Swapping side chains in a minibinder against ribosomal protein bL9

The target was large ribosomal subunit protein bL9 from Mycoplasmatota, possibly a single domain of it: MKVILTKDHKDLGKAKSIVEVSPGYAQNFLFKNKLAVPYTKENQRKLEQQLIKEIEDHKQKVLDSQKLKAELEKVELVYKLKVAHVETGETHHSITAKQIMKSLADHGFHLEKHTFEKVFLKTVGPHYVQAKLFGDVEARLEVVIKEDDGK

The starting binder had 93 residues: SEEDEKEIKKLIKKANLSPKMLELLKKQIEEFKKLGLDEKDIIFFVKFILERYLEAIESADDDEDEEFRDEAFESIMSRVLTFAIFAVERKNQ

The predicted pose of the binder on its target:
């Protein structure tokens, strides 16, 4: 008989999977211990509604991430830093992921902590930083370092 | 399509799937084909599996040991297979 597992089973499979078992094993062990439910139309519909909701929530996350990409790509972050080496444009201080996250929060963007990786900007001029959003969605953020001449 | 292949390749690289996970994913794709799903539905489910897996490992506060990753990946694939079975059964009614 077919059953829907409600909990992970070492030999049968993962929770919410459909497995074929003997009727005796189902009745005397699986149902008794609440490890599975019968593969009925009602139980199928209940599980399907849970899975539909999971897919719909996922689609909404993709859509929200695409909207966030569009908004982030309109932003230009500007930092004024003192130059350490005039010939190269190298600055005394660098711009890191932490500073970018703080600046974006000041602009009303609240991003996941893993959005930016390996960010280290230490030269005057324009830079483009990749923001890793939900799934395969990525935004290209413009970060400009300008010379701080103190005046 | 070429755009879908690009997106899947990005997801596979980002997820850093083990050789075992890649083999499991290939087997899952074959099961989707046996169920009669078209290419567009298969691509959708593959992307969904990968994105849900990424979400699971990125939101975890615990260690990143291989057993945790294997269980998360297998759990997601199992639920998606169950949904695919329901979707095919609805088409046959």
């Amino acid at each position: 008989m077919k059953v829907i597992l409600t909990k992970d089973h070492k030999d049968l499979g993962k929770a919410k999977s459909i497995v074929e078992v003997s009727p005796g094993y189902a009745q005397n062990f699986l149902f008794k211990n609440k490890l599975a439910v019968p593969y009925t139309k009602e139980n199928q519909r209940k599980l399907e509604q849970q899975l539909i909701k999971e897919i719909e929530d996922h689609k909404q996350k993709v859509l929200d991430s695409q909207k966030l990409k569009a908004e982030l790509e309109k932003v230009e972050l500007v930092y004024k830093l003192k130059v350490a080496h005039v010939e190269t444009g190298e600055t005394h201080h660098s711009i890191t992921a932490k500073q970018i996250m703080k600046s974006l929060a000041d602009h009303g963007f609240h991003l996941e902590k893993h959005t930016f990786e390996k960010v280290f900007l230490k030269t005057v001029g324009p830079h483009y930083v990749q923001a890793k959003l939900f799934g395969d969605v990525e935004a290209r953020l413009e970060v400009v370092i300008k010379e701080d001449d103190g005046k | 399509s070429e755009e879908d292949e690009k997106e899947i390749k990005k997801l596979i690289k980002k997820a850093n799937l083990s050789p075992k996970m890649l083999e499991l994913l290939k087997k899952q794709i074959e099961e989707f084909k046996k169920l009669g799903l078209d290419e567009k539905d298969i691509i959708f489910f593959v992307k969904f599996i990968l994105e849900r897996y990424l979400e699971a490992i990125e939101s975890a506060d615990d260690d990143e040991d291989e057993e945790f990753r294997d269980e998360a990946f297998e759990s997601i694939m199992s639920r998606v297979l169950t949904f695919a079975i329901f979707a095919v059964e609805r088409k046959n009614q």

The site ran along a target helix bearing L47, E48, L51, I52, E54, I55 and H58. It extended to K16 and I18 on one side and the K132 to D136 segment on the other. The binder faced it mainly with helices 3 and 4.

All structures and outcomes here were computed, not measured. Each round altered the best design so far, called the incumbent.

1. The swaps were F to Y at position 48, which lay against target E54, I55 and H58, and E to D at position 58, which grazed target H114. The variant came out ahead in the prediction and became the incumbent. Y48 still met target I55 and H58, and D58 remained marginal. The contacts did not explain the gain.

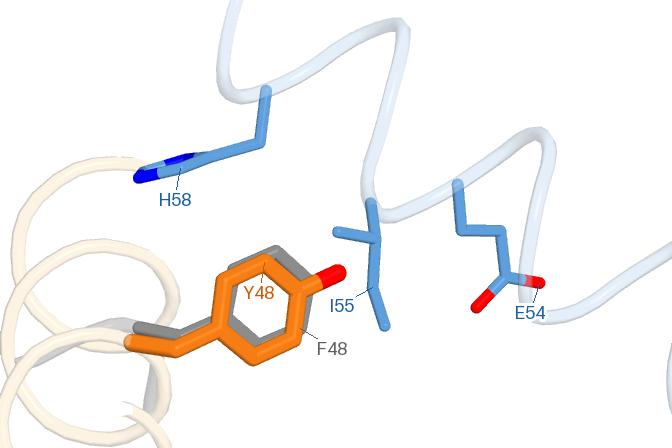
Binder F to Y at position 48 beside target E54, I55 and H58, with the old side chain gray, the new one orange and target residues blue. Each close-up shows one of several predicted models, with close polar atoms joined by dashes; the description keeps to bonds found in a majority of the models.

2. This round combined E to Q at position 51, F to A at position 86 and E to L at position 89. E51 had hydrogen-bonded to target H58 and E89 to target Y39, while F86 covered target I18, Y39, L47, L51 and their neighbors. Predicted binding was far weaker, so the incumbent stayed. No reliable pose emerged. Alanine probably left the hydrophobic patch uncovered, and leucine could not keep the bond to Y39.

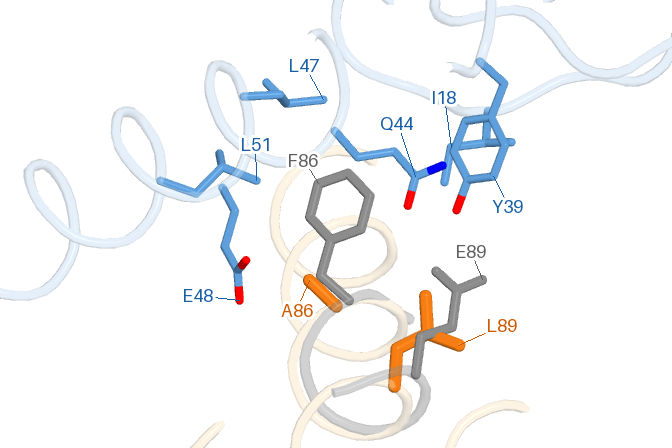
Binder F to A at position 86 and E to L at position 89, overlaid on the earlier pose near target I18, Y39, L47 and L51.

3. Next came E to D at position 51, the partner of target H58, and F to N at position 83, which rested on target L51, I52 and I55. The variant fell far behind in the prediction and was dropped. Its placement was uncertain. Asparagine was a likely mismatch for three aliphatic neighbors, although the shorter acid may also have cost a hydrogen bond.

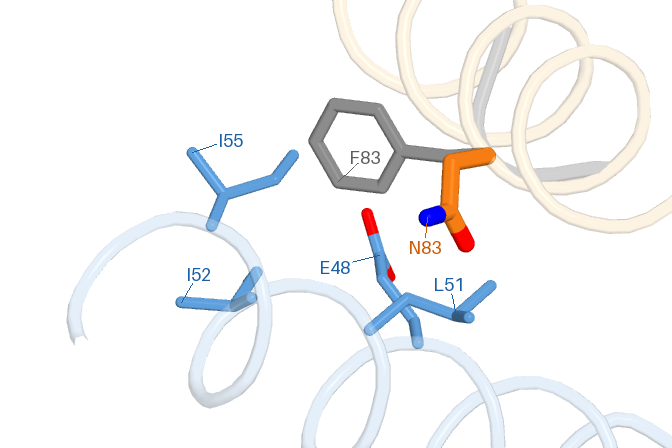
Binder F to N at position 83, overlaid on the earlier pose near target L51, I52 and I55.

4. The swaps were D to R at position 58, R to K at position 79 and F to L at position 86. D58 had only brushed the target, R79 formed a salt bridge with target E54, and F86 covered the patch around target L47. Predicted binding was stronger, and all three were carried forward. R58 reached target K132 and L133 and hydrogen-bonded to their backbone. K79 kept the bridge, and L86 kept the patch except for target L51. Arginine's reach was a plausible source of the gain, though it was not tested alone.

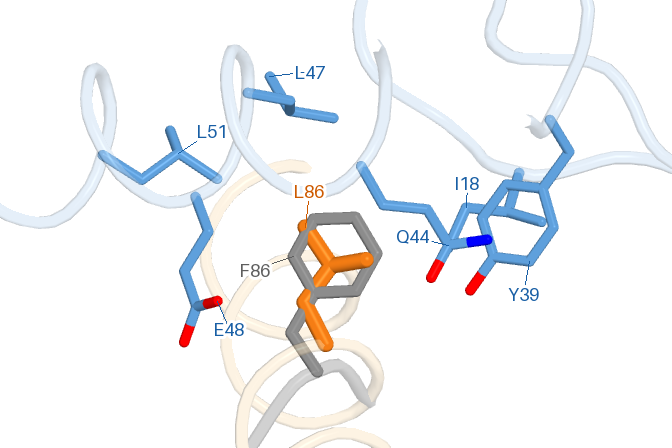
Binder F to L at position 86 among target I18, Y39, Q44, L47, E48 and L51.

5. This round made F to L at position 45, which had no consistent target contact, and L to I at position 54, which skimmed target D136. Predicted binding was essentially unchanged, and the incumbent stood. L45 also lacked a partner, while I54 settled against target G135 and D136 without evident benefit.

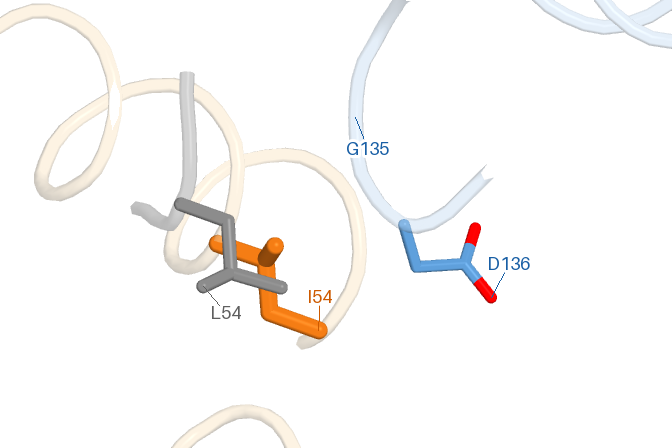
Binder L to I at position 54 beside target G135 and D136.

6. The swaps were Y to F at position 48, R to H at position 58 and S to D at position 78. Y48 had touched target I55 and H58, R58 held the backbone of target K132 and L133, and S78 hydrogen-bonded to target S17. The variant came out far behind in the prediction and was discarded. It could not be placed with confidence. Phenylalanine had served at 48 before, so suspicion fell on histidine's short reach or the new charge at 78.

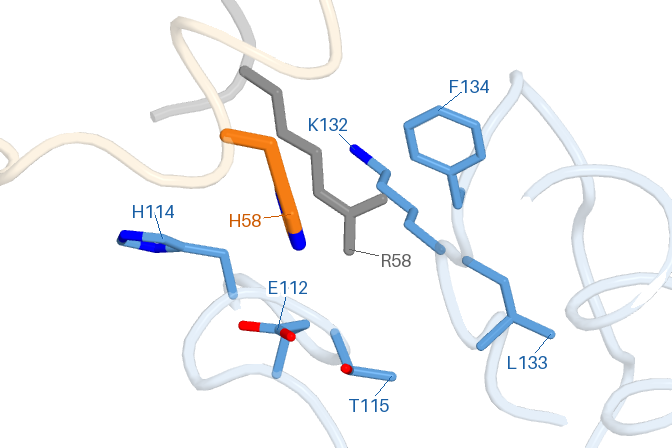
Binder R to H at position 58 near target E112, K132, L133 and F134.

7. Next were E to Q at position 51, L to I at position 54 and E to N at position 71. E51 had bonded to target H58, and L54 skimmed target D136. E71 paired with target K14 but lay near the acidic target D8. The prediction was about level, leaving the incumbent in place. Q51 touched target H58, I54 met target D136, and N71 hydrogen-bonded to target K14. Relief of charge repulsion may have been offset by lost bonds, including that from binder E55 to target G135.

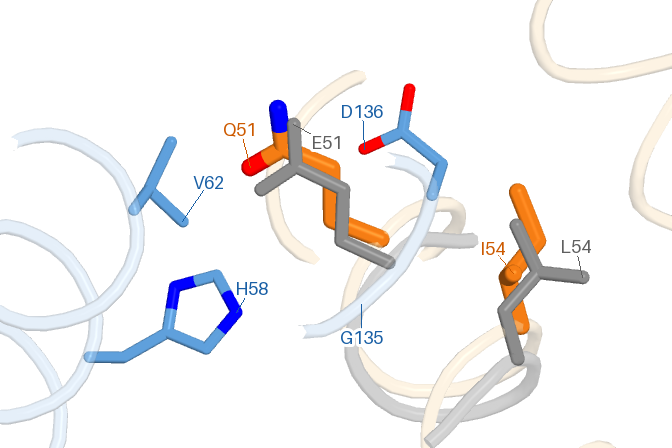
Binder E to Q at position 51 and L to I at position 54 near target H58, G135 and D136.

8. This round joined E to D at position 55, S to E at position 78 and K to F at position 79. E55 had bonded to the backbone of target G135, S78 sat against target K14 and S17, and K79 bridged to target E54. Predicted binding weakened sharply, and the variant was set aside. No dependable pose was found. Phenylalanine could not form the bridge, and the other swaps may have shortened one contact and crowded another.

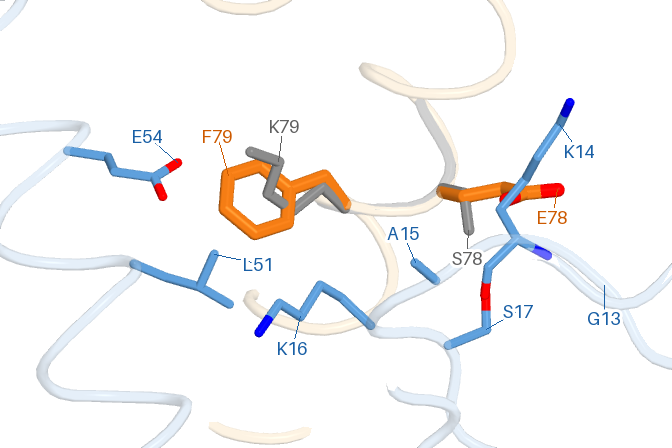
Binder K to F at position 79 and S to E at position 78, overlaid on the earlier pose near target K14, K16, S17 and E54.

9. The swaps were R to E at position 52, which leaned on target H58, and D to G at position 61, a loop residue with no regular partner. The variant came out ahead in the prediction and took over as incumbent. E52 added a hydrogen bond to target H58, while G61 only grazed target H114. A carboxylate probably suited the histidine better, though glycine may also have eased the loop.

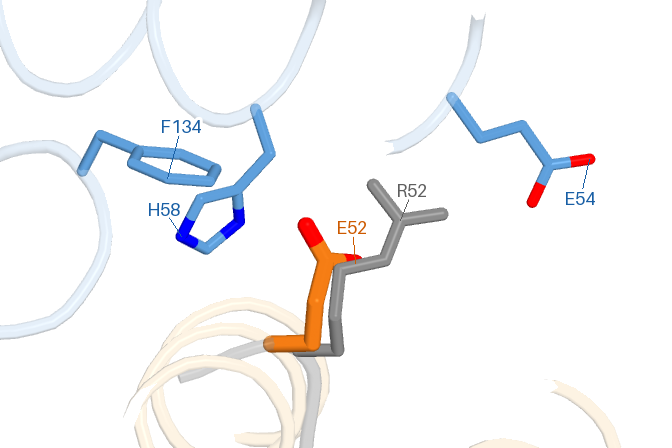
Binder R to E at position 52 near target E54, H58 and F134.

10. Next came E to Y at position 51, D to Q at position 62 and S to Y at position 78. E51 had bonded to target H58, D62 had no stable contact, and S78 touched target K14. Predicted binding was much weaker, and none was kept. Y51 met target D136 instead of H58, while Q62 and Y78 made only glancing contacts. Binder L54 lost its hold on target G135 and D136, suggesting that the bulky rings disturbed the fit.

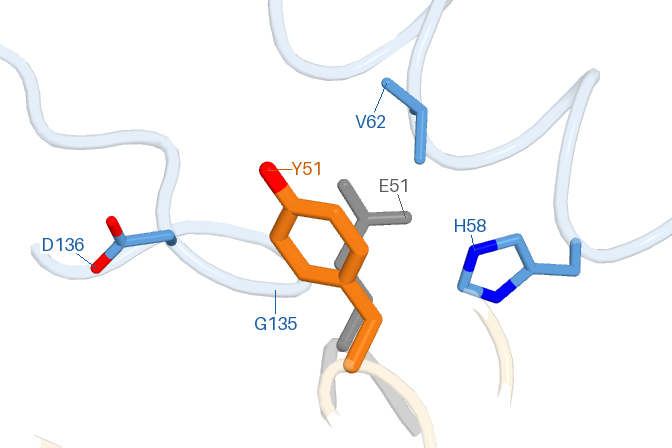
Binder E to Y at position 51 near target H58, G135 and D136.

11. The swaps were K to R at position 10, E to D at position 55 and T to I at position 82. K10 had brushed target D136, while E55 and T82 bonded to the backbone of target G135 and K16, respectively. The variant finished behind in the prediction and was dropped. R10 gained a salt bridge to target D136, but both backbone bonds disappeared. Aspartate was probably too short, and isoleucine lacked the hydroxyl.

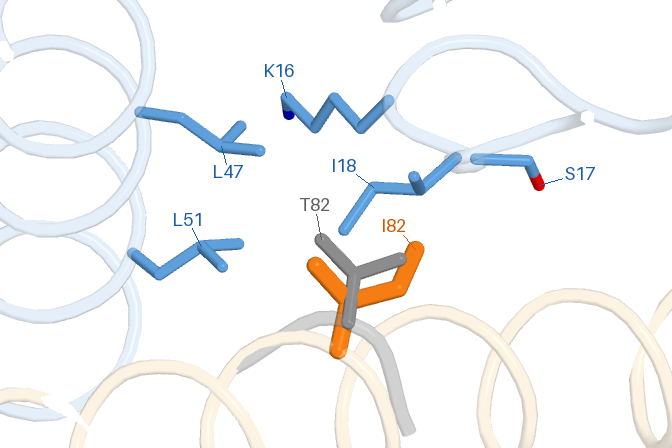
Binder T to I at position 82 near target K16, S17, I18 and L51.

12. This round paired Y to L at position 48, which lay on target I55 and H58, with E to W at position 71, which bridged to target K14. Predicted binding was weaker, so the incumbent remained. W71 traded the bridge for a hydrogen bond to target D8. L48 touched only target I55, and binder E51 and E52 both lost their bonds to target H58. The aromatic ring may have helped position that histidine.

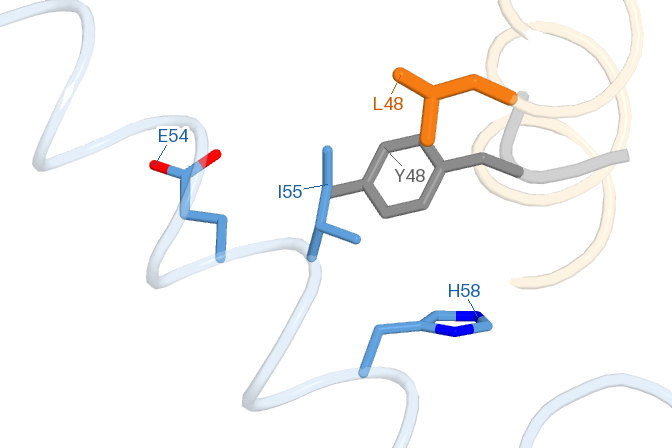
Binder Y to L at position 48 beside target E54, I55 and H58.

13. The swaps were E to P at position 52, L to A at position 54 and R to H at position 58. E52 had bonded to target H58, and L54 covered target G135 and D136. R58 held target K132 and L133 and by now also bridged to target E112. The prediction put the variant far behind, and it was discarded. P52 scarcely met its partner, A54 had none, and binder H58 retained only target K132. Besides these losses, proline probably strained helix 3.

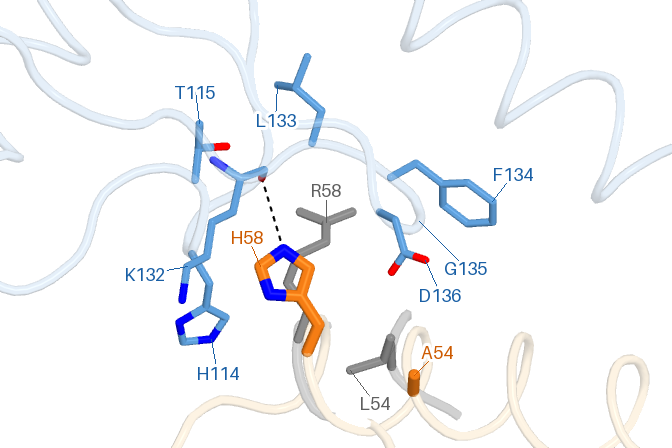
Binder R to H at position 58 and L to A at position 54 near target K132, L133, G135 and D136.

14. Next were E to Q at position 51, S to K at position 59 and E to N at position 71. E51 had bonded to target H58, the backbone of S59 to target H114, and E71 paired with target K14. Predicted binding was stronger, making this the incumbent. Q51 hydrogen-bonded to both target H58 and D136, plausibly because an amide can donate as well as accept. K59 kept the backbone bond, and N71 hydrogen-bonded to target K14. Q51 and N71 had brought no net gain in round 7, so K59 or the different neighbors at 52 and 54 may have mattered.

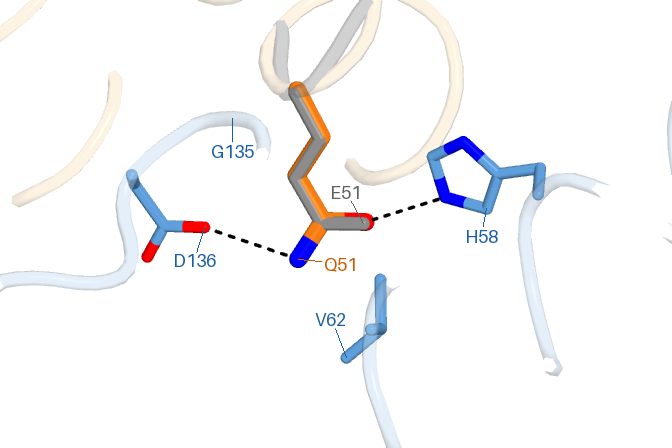
Binder E to Q at position 51 near target H58, G135 and D136.

15. The swaps were L to R at position 11, Y to R at position 48 and R to M at position 90. L11 had rested on target D136, Y48 on target I55 and H58, and R90 bridged to target E48. The variant came out far behind in the prediction and was not kept. Its pose was unresolved. Losing both the ring and the bridge was a plausible cause, but the swaps could not be separated.

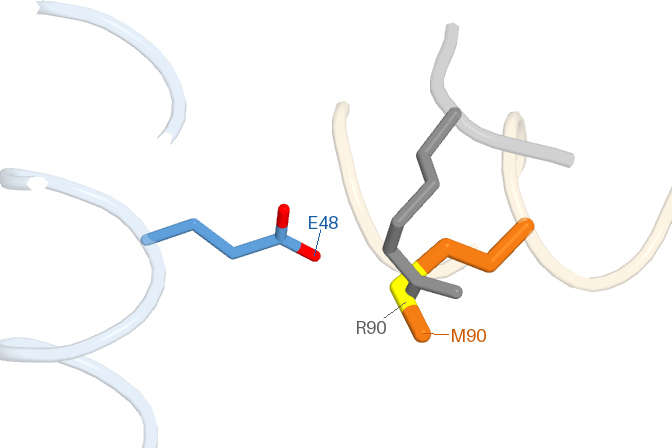
Binder R to M at position 90, overlaid on the earlier pose near target E48.

The best design was that of round 14, with a confidently modelled interface and far stronger predicted binding than the start: SEEDEKEIKKLIKKANLSPKMLELLKKQIEEFKKLGLDEKDIIFFVKYILQEYLEAIRKAGDDEDEEFRDNAFESIMSKVLTFAILAVERKNQ

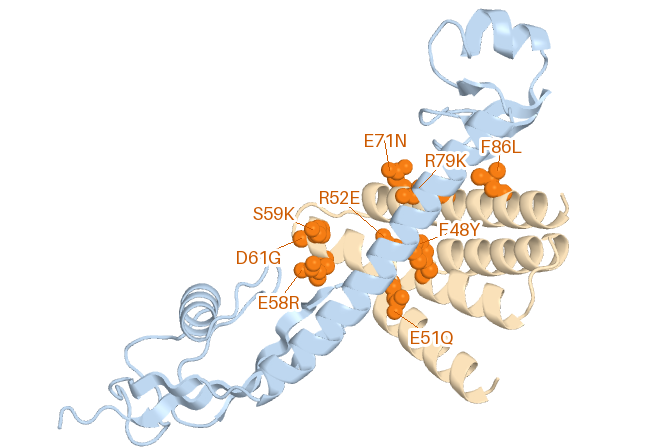
The final complex, with the target pale blue, the binder pale orange and side chains that differ from the start as orange spheres.

The predictions favored hydrophobic cover for the target helix and the neighboring I18, supplied by binder F44, F83, I85 and L86. Target H58 was best served by an aromatic ring at binder position 48, with the hydrogen-bonding Q51 and E52 alongside. The target's K132 to D136 segment suited binder L54 for packing and the long E55 and R58 for reaching its backbone. Binder T82 bonded to the backbone of target K16, while the positive K79 and R90 answered target E54 and E48.

Because swaps came in groups, the warnings applied to combinations. The predictions disfavored variants with a small polar residue at binder position 83, alanine at 86, shorter side chains at 55 or 58, a non-aromatic residue at 48, or proline in helix 3. They also disfavored those that enlarged binder S78 or removed the hydroxyl at 82 or the positive charge at 79 or 90.